A binder for this site has to cover nonpolar side chains that lie among acidic and basic ones. Burying greasy surface is favourable, but burying a charge without a partner is costly. The target is a cupin type-2 domain-containing protein from Alphaproteobacteria, and the binder is a helical miniprotein of 78 residues. All structures and binding effects here are computed predictions and may be mistaken.

Target sequence: MLACQPGAAASYWQPMPANGHVEVIFAPDLVAMPQPLGFGTQTLPPGGHVREQAHAHGETVIYVLRGRGRAVIEGVEHPMRPGTAFYLGHHRRHIFVNEGDENLVFTWLTVPNGLDASFRDVGRRRQPGERAPGPFARPADLSAGERETTFSLPEATQPQR

Starting binder: MSRRSRRFVRNLAKNVAGYDPDYLKKKAKFAEKRGFDFKGASTPEEKAEEYLRFLASPSGSSEQKLDAFFRFLASLAQ

Here is the predicted structure of the unmutated complex.
């Protein structure tokens, strides 16, 4: 058994347009699991939104903890508010949008795990008390020419450390 | 036009200053030519809804959807 208290989980800043951060609470590299799963939270600041992904090889459950927003799942709009839950089967296209003035916070559970690795791969490790970085892009979203020229951007878009 | 669209627009407009203005302008210019169109939307709220509709659509690459974000964001900087 593994317990995780508030604030103890590894946390990662997320790229635009989501911004904000995630916490990875349980994953196969953190606790021995007979059936691998990923569990954590995501915090979308005001204006933050998760863009649609077209590939899901697992099942995902979303449960809203705080805030208000809108989901578009398979083209259908659903409100997001505390207590809202979604089940997203294989290959479900979705976006989540924070349309409020407060953080939108929800859990994600994936079976098998997958989002835990994705959030780490595109994110930047977040330390307690750290200020949010300026917006940054996923490398995969940049064209080859943009990668060659855009890495001269000012401090707001690319931490050098 | 909904109150939620107005809030979304207001909050993104506050975040415009976090982007390099030259980069934002460059990305917005390229995005105008690559698949996303405001379709006659004139108010910021209408543009937000067209952007979100494009974002939710099954068409468009990941790169095109990021370009759409920058075009929309640039429209708020004016």
């Amino acid at each position: 058994m593994l317990a995780c208290q508030p604030g103890a989980a590894a946390s990662y800043w997320q790229p635009m347009p989501a911004n904000g951060h995630v916490e990875v609470i349980f994953a196969p590299d953190l606790v021995a699991m007979p059936q691998p799963l990923g569990f954590g939270t995501q915090t979308l600041p005001p204006g933050g939104h998760v863009r649609e992904q077209a590939h899901a090889h697992g099942e995902t459950v979303i449960y809203v903890l705080r805030g208000r927003g809108r989901a578009v799942i398979e083209g259908v709009e659903h409100p997001m508010r505390p207590g809202t839950a979604f089940y997203l089967g294989h290959h479900r296209r979705h976006i989540f949008v924070n349309e409020g003035d407060e953080n939108l916070v929800f859990t994600w559970l994936t079976v098998p795990n997958g989002l835990d690795a994705s959030f780490r791969d595109v994110g930047r490790r977040r330390q307690p008390g750290e200020r949010a970085p300026g917006p940054f892009a996923r490398p995969a979203d940049l064209s080859a020419g943009e990668r060659e020229t855009t890495f001269s951007l000012p401090e707001a878009t690319q931490p050098q450390r | 036009m909904s109150r939620r669209s107005r809030r979304f627009v207001r909050n993104l407009a506050k975040n415009v200053a976090g982007y390099d203005p030259d980069y934002l302008k460059k990305k917005a210019k390229f995005a105008e030519k690559r698949g996303f169109d405001f379709k006659g939307a004139s108010t910021p709220e209408e543009k937000a809804e067209e952007y979100l509709r494009f974002l939710a659509s099954p068409s468009g690459s990941s790169e095109q959807k990021l370009d759409a974000f920058f075009r929309f964001l640039a429209s708020l900087a004016q």

Each design is built on the best design so far and compared with it. Residues belong to the binder unless marked as the target's.

Arg4, in the first helix, forms salt bridges with target Glu77 and Glu99, while loop residue Tyr19 rests on target Met16 and Pro135. Should we worry that Arg4Tyr/Tyr19Leu might harm binding? Yes, binding is predicted to worsen, and the starting binder stays. No reliable binding pose emerges, so neither replacement can be singled out.

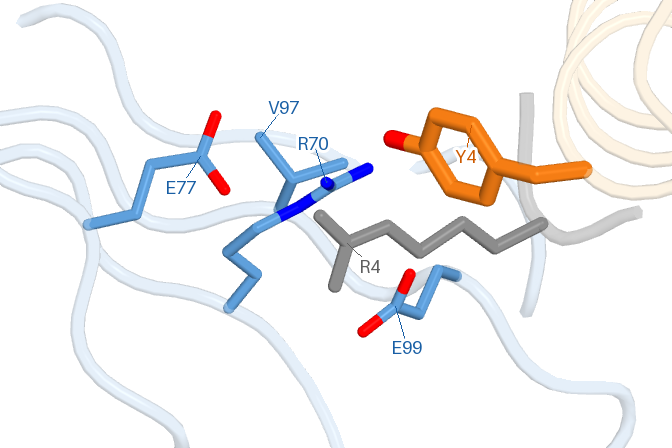
Arg4Tyr near target Arg70, Glu77 and Glu99, with the old side chain gray, the new one orange and the target blue. Each close-up shows one of several predicted models, with close polar atoms joined by dashes; some don't hold up in repeat predictions, and the text doesn't count them.

In the fourth helix, Phe69 lies against target Met16, Pro17 and His49, and Phe70 also meets that methionine. With Phe69Arg/Phe70Trp, is predicted binding increased, decreased or unchanged? Sharply decreased, with no dependable pose. Arginine probably suits this largely nonpolar patch poorly, though the bulkier tryptophan may also contribute.

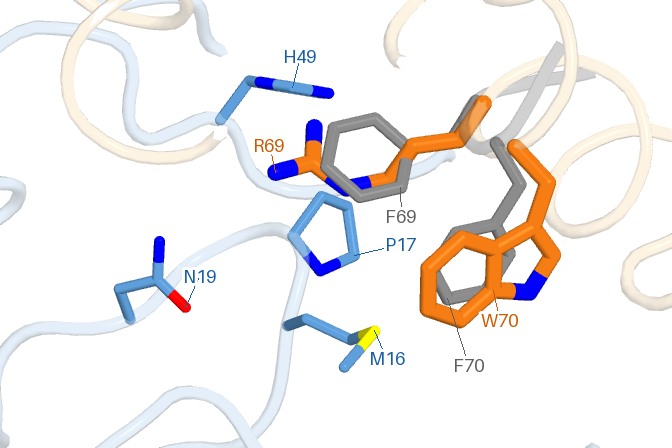
Phe69Arg/Phe70Trp, laid onto the earlier pose, by target Met16, Pro17 and His49.

Arg4 pairs with the target's two glutamates, Arg7 touches target Asp101, and Leu66 in the fourth helix touches target Asp141. What does Arg4Leu/Arg7Lys/Leu66Gln do to predicted affinity? It raises it greatly, making this the best design so far. In a shifted pose, Leu4 touches only target Glu99, Lys7 gains a salt bridge to target Asp101, and Asn15 takes over from Phe70 on target Met16. Gln66 still meets target Asp141, plausibly a better neighbour for an amide than for leucine. All three replacements carry forward, their separate contributions unknown.

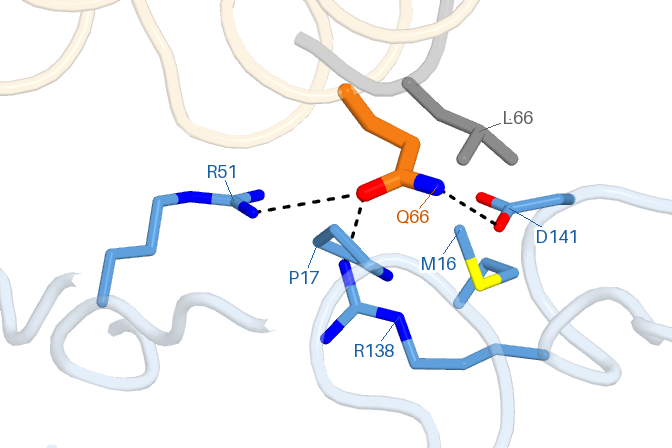
Leu66Gln near target Arg51, Arg138 and Asp141.

Loop residue Arg34 has no steady contact. In the fourth helix, Ser62 hydrogen-bonds to target Arg51, and Lys65 lies against that arginine, near target Arg93. Is it true that Arg34His/Ser62Asp/Lys65Glu would boost predicted affinity? False: it falls steeply, and the binder finds no convincing pose. Acids might seem natural partners for these arginines, so charge alone does not explain this.

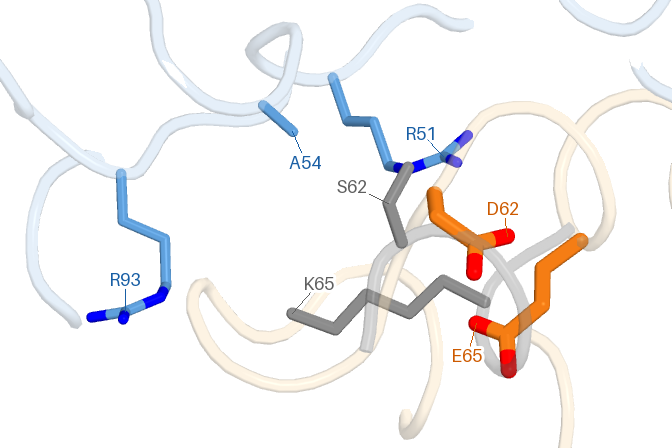
Ser62Asp/Lys65Glu, laid onto the earlier pose, by target Arg51 and Arg93.

Lys27, in the second helix, hydrogen-bonds to the backbone of target Asp141, and Phe69 covers the target's Met16 patch. Is Lys27Gln/Phe69Tyr a threat to binding? Yes, binding is predicted to be far weaker. Tyr69 keeps the same partners, but Gln27 holds no steady contact and Asn15 leaves target Met16. The lost hydrogen bond or a poorly accommodated hydroxyl could be responsible.

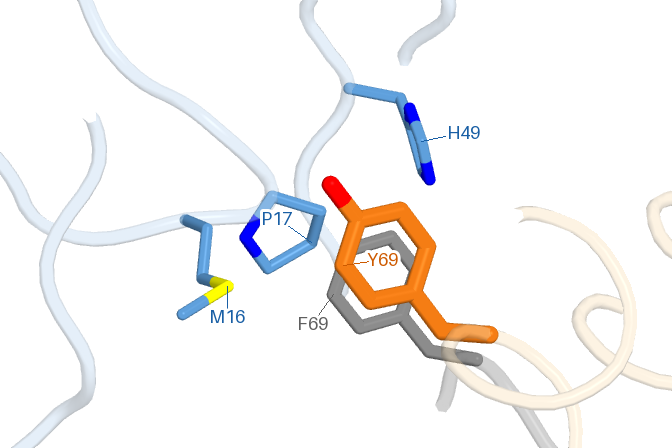
Phe69Tyr against target Met16, Pro17 and His49.

Leu24, in the second helix, has no lasting contact, whereas Phe69 touches target Met16, Pro17 and His49. How should the predicted effect of Leu24Phe/Phe69Tyr be classified? As a large decrease. Phe24 reaches target Met16, but Tyr69 loses target His49 and Ser62 releases target Arg51. Tyr69 recurring in a much weaker prediction suggests, without proving, that its hydroxyl is unwelcome.

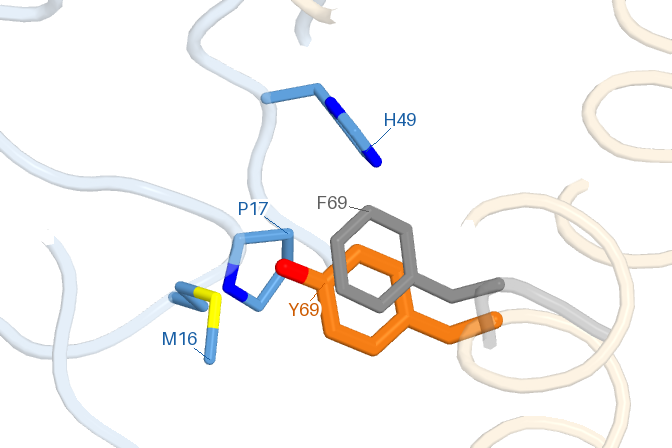
Phe69Tyr beside target Met16, Pro17 and His49.

Met1 has no steady partner, and Leu12 in the first helix grazes target Met16, Gly47 and His49. What happens to computed affinity with Met1Trp/Leu12Phe? It drops greatly. Trp1 reaches target Val72 and Phe12 meets target His49, while Ser2 gains hydrogen bonds. However, Ala56 loses that valine and Ser62 loses target Arg51, so the larger rings may displace existing contacts.

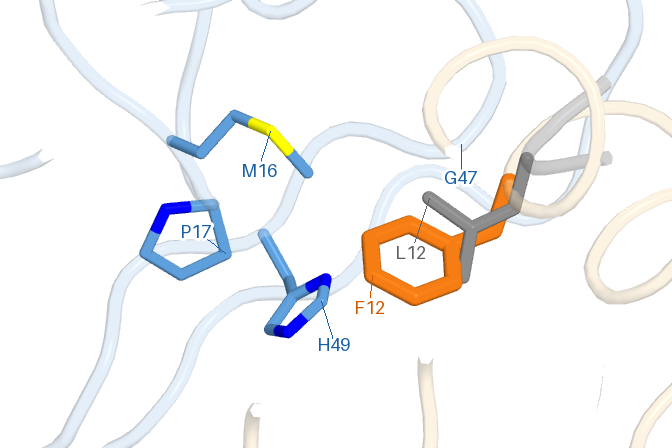
Leu12Phe near target Met16, Gly47 and His49.

Tyr23, in the second helix, brushes target Ala137 and Leu142. Lys27 bonds to the target's backbone, and Tyr51 in the third helix hydrogen-bonds to target His49. Would Tyr23Phe/Lys27Leu/Tyr51Phe boost predicted affinity? No, it goes far down, with no trustworthy pose. Leu27 and Phe51 cannot make their predecessors' side-chain hydrogen bonds, which is a plausible cause.

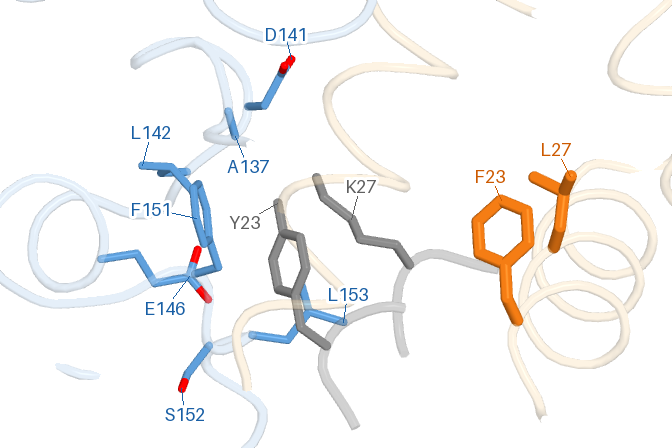
Tyr23Phe/Lys27Leu, laid onto the earlier pose, by target Ala137, Asp141, Leu142 and Glu146.

Asn11, in the first helix, rests on target Pro46 and hydrogen-bonds to target Asp101 and the backbone of target Gly100. Tyr51 bonds to target His49, and Phe70 now touches target Asp141. Should Asn11Lys/Tyr51Phe/Phe70Gly worry us? Yes, predicted binding worsens greatly, and no pose is reliable. Hydrogen bonds are at risk in two places, and glycine may also loosen the fourth helix.

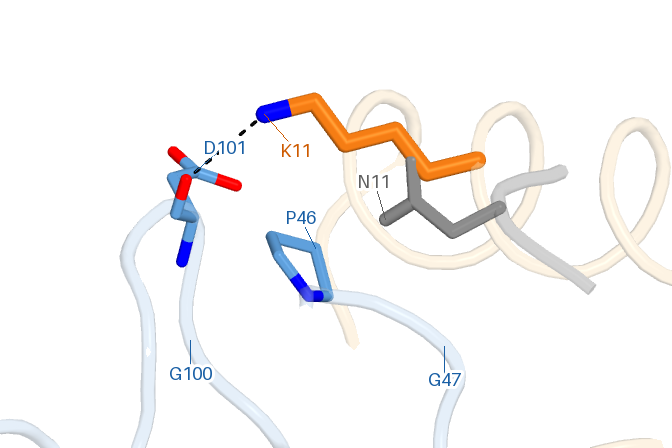
Asn11Lys near target Pro46, Gly100 and Asp101.

Phe8, in the first helix, sits on target Gly47, His49 and Val97, while Phe70 meets target Asp141. Does Phe8His/Phe70Tyr increase modelled binding, decrease it or leave it unchanged? It decreases it greatly. The binder moves, His8 lies against target Glu99 instead, Tyr70 only skims its aspartate, and Asn11 loses its bond to target Asp101. Histidine is probably too polar for the spot Phe8 fills.

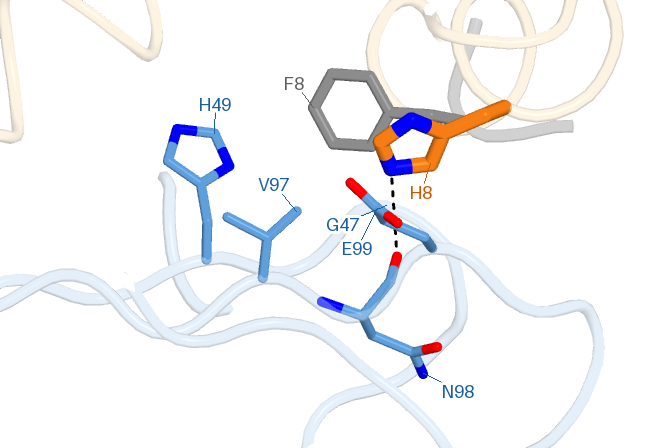
Phe8His near target Gly47, His49, Val97 and Glu99.

Leu4 touches target Glu99, Lys7 pairs with target Asp101, and Asn11 bonds to the same target loop. What does Leu4Arg/Lys7Arg/Asn11Tyr do to predicted affinity? It lowers it sharply, leaving no credible pose. The starting binder docks with both arginines, so suspicion falls on tyrosine's bulk in place of a compact amide.

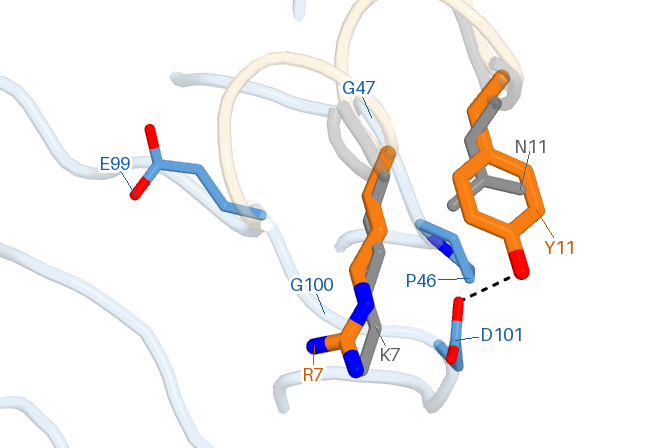
Lys7Arg/Asn11Tyr near target Pro46, Gly100 and Asp101.

In the first helix, Asn15 touches target Met16 and Gly18 skims target Pro135, while Gln66 meets target Asp141. True or false: would Asn15Ile/Gly18Ile/Gln66Tyr raise predicted affinity? False, it falls a long way. Ile18 presses on the proline and Tyr66 adds target Met16 and Ala137, but Ile15 leaves the methionine and Leu52 loses target Val97. The added bulk seems to push the binder into a poorer position.

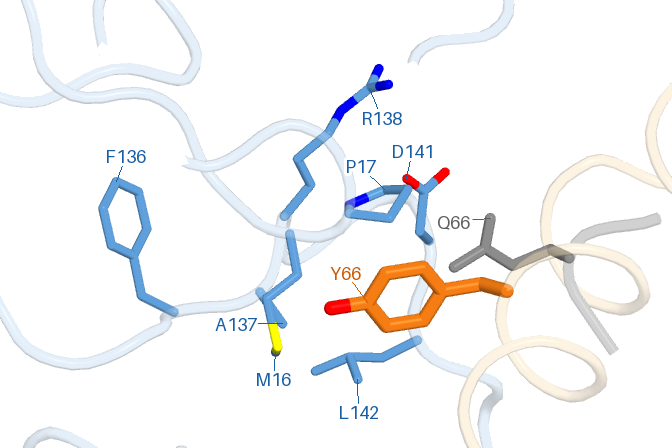
Gln66Tyr among target Met16, Ala137 and Asp141.

Asn11 bonds to target Gly100 and Asp101, Leu12 grazes the target's Met16 patch, and Lys65 lies on target Arg51. Is there reason to fear Asn11Ile/Leu12Lys/Lys65Arg? Yes, binding is predicted to be much worse, without a dependable pose. Isoleucine cannot reproduce the amide's hydrogen bonds, and Lys12 may bring an unpaired charge into the interface.

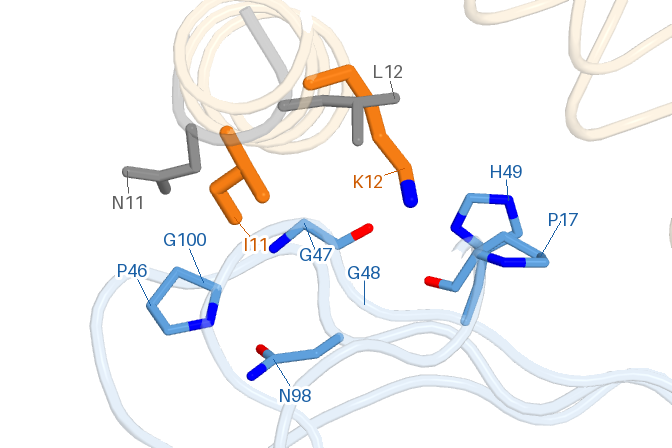
Asn11Ile/Leu12Lys, laid onto the earlier pose, by target Pro46, Gly47, His49 and Gly100.

Gly18 lies just within reach of target Pro135, Leu55 in the third helix contacts target Arg51 and Ile95, and Lys65 shares that arginine. Is predicted binding increased, decreased or unchanged by Gly18Tyr/Leu55Ala/Lys65Glu? Greatly decreased, with no clear pose. Crowding at position 18, lost packing at 55 and reversed charge at 65 are all possible causes.

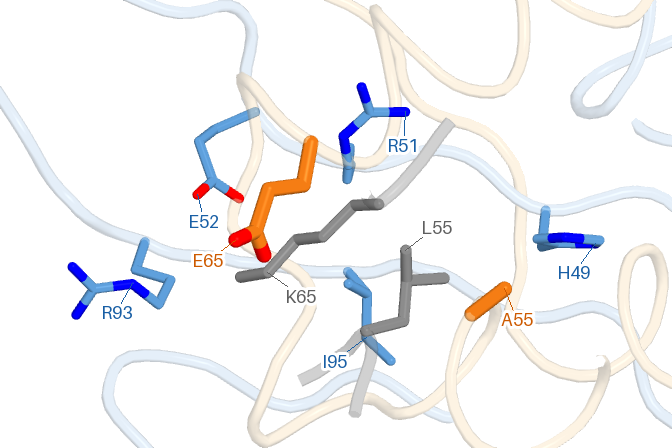
Leu55Ala/Lys65Glu, laid onto the earlier pose, by target Arg51, Arg93 and Ile95.

Gly18 and Tyr23 touch the target only lightly, at its Pro135 and its Ala137 and Leu142 respectively. How does Gly18Val/Tyr23Ala change computed affinity? It lowers it greatly. Ala23 loses contact, while Val18 settles against target Met16 and target residues Pro135 to Ala137. The binder shifts and Asn11 loses all its partners, suggesting that the new packing comes at the expense of its hydrogen bonds.

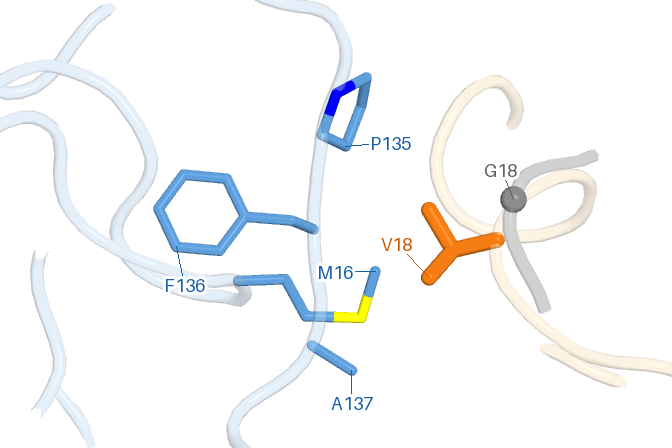
Gly18Val by target Met16, Pro135, Phe136 and Ala137, with the old binder laid onto the new pose.

Asn11 holds the target's Gly100 loop. In the second helix, Lys26 touches target Glu155 and Lys27 bonds to target Asp141. Is it true that Asn11Tyr/Lys26Ala/Lys27Phe would strengthen predicted binding? False: it weakens greatly, and no pose is convincing. Losing the amide probably matters again, as may removing two positive charges beside acidic target residues.

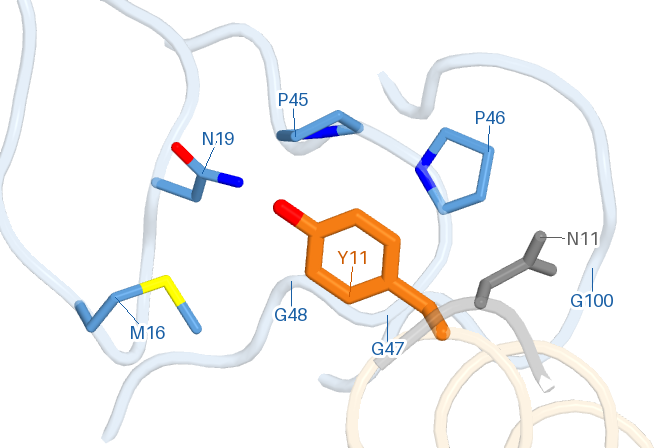
Asn11Tyr, laid onto the earlier pose, by target Pro46, Gly47 and Gly100.

Leu4 rests on target Glu99, and Tyr23 brushes target Ala137 and Leu142. Should we worry about Leu4Arg/Tyr23Phe? No, it is predicted to enhance binding, and this becomes the best design so far. Arg4 regains its salt bridges to target Glu77 and Glu99, despite target Arg70 nearby, and Phe23 sits against target Leu142. Either charge pairing or better nonpolar contact could explain the gain, and both replacements carry forward.

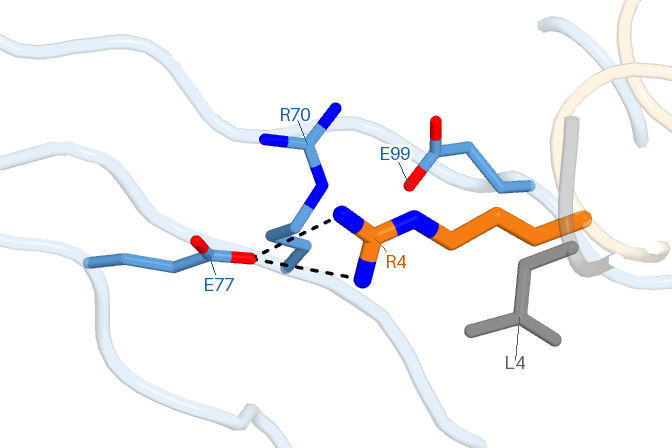
Leu4Arg among target Arg70, Glu77 and Glu99.

Leu24 and loop residue Gly60 have no steady contacts, while Gln66 meets target Asp141. How should the predicted effect of Leu24Phe/Gly60Ala/Gln66Glu be classified? As a large decrease. Phe24 reaches target Met16 and the Ala60 backbone bonds to target Arg93, but Glu66 leaves the aspartate and merely grazes target Arg138. In the shifted pose, Arg4 loses target Glu77 and Phe8 loses target His49. Repulsion between the two acids may drive the movement.

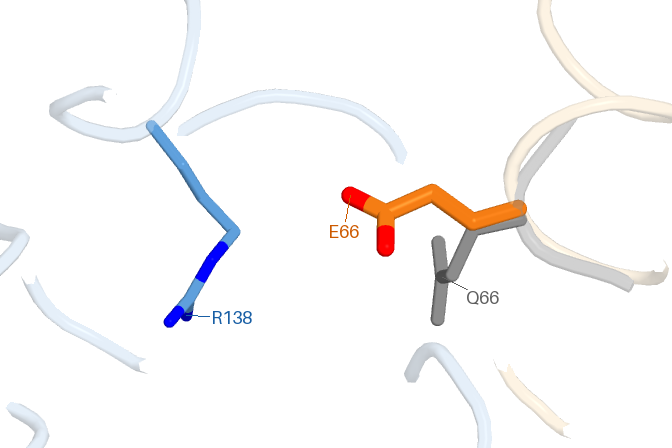
Gln66Glu by target Arg138, with the old binder laid onto the new pose.

The best design overall differs from the start by Arg7Lys/Tyr23Phe/Leu66Gln. It is predicted to bind far better, and its interface is modelled with confidence.

Final binder: MSRRSRKFVRNLAKNVAGYDPDFLKKKAKFAEKRGFDFKGASTPEEKAEEYLRFLASPSGSSEQKQDAFFRFLASLAQ

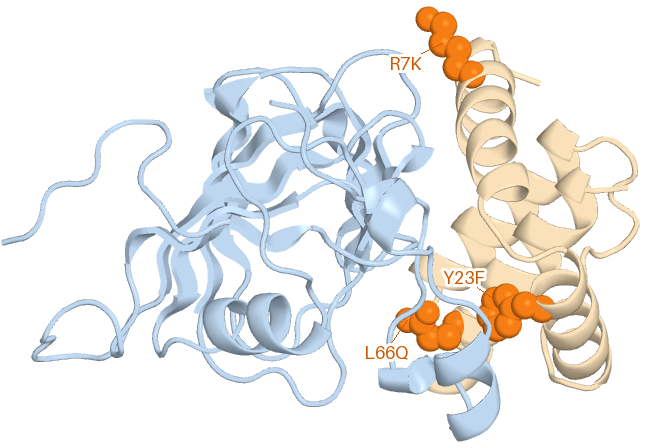
The final complex, with the target pale blue, the binder pale orange and side chains that differ from the start as orange spheres.

Because replacements always come in groups, the preferences at single positions are inferences. The predictions favor a nonpolar centre, with Phe8 over target Gly47, His49 and Val97, Phe69 on target Met16 and Pro17, and Tyr19 and Phe23 against target Pro135 and Leu142 respectively. Around it they favor precise hydrogen bonding: Asn11 to target Gly100 and Asp101, Tyr51 to target His49, and Ser62 to target Arg51. The target's acidic edges appear to suit Lys7, Arg10, Lys27 and a neutral Gln66. Arg4 pairs well with the glutamates there, although leucine is tolerated.

The predictions discourage replacing Asn11 or Lys27, adding polarity at positions 8 or 69, enlarging Gly18, and placing acids at 62, 65 or 66. New contacts from bulkier side chains repeatedly come with the loss of established ones and weaker predicted binding.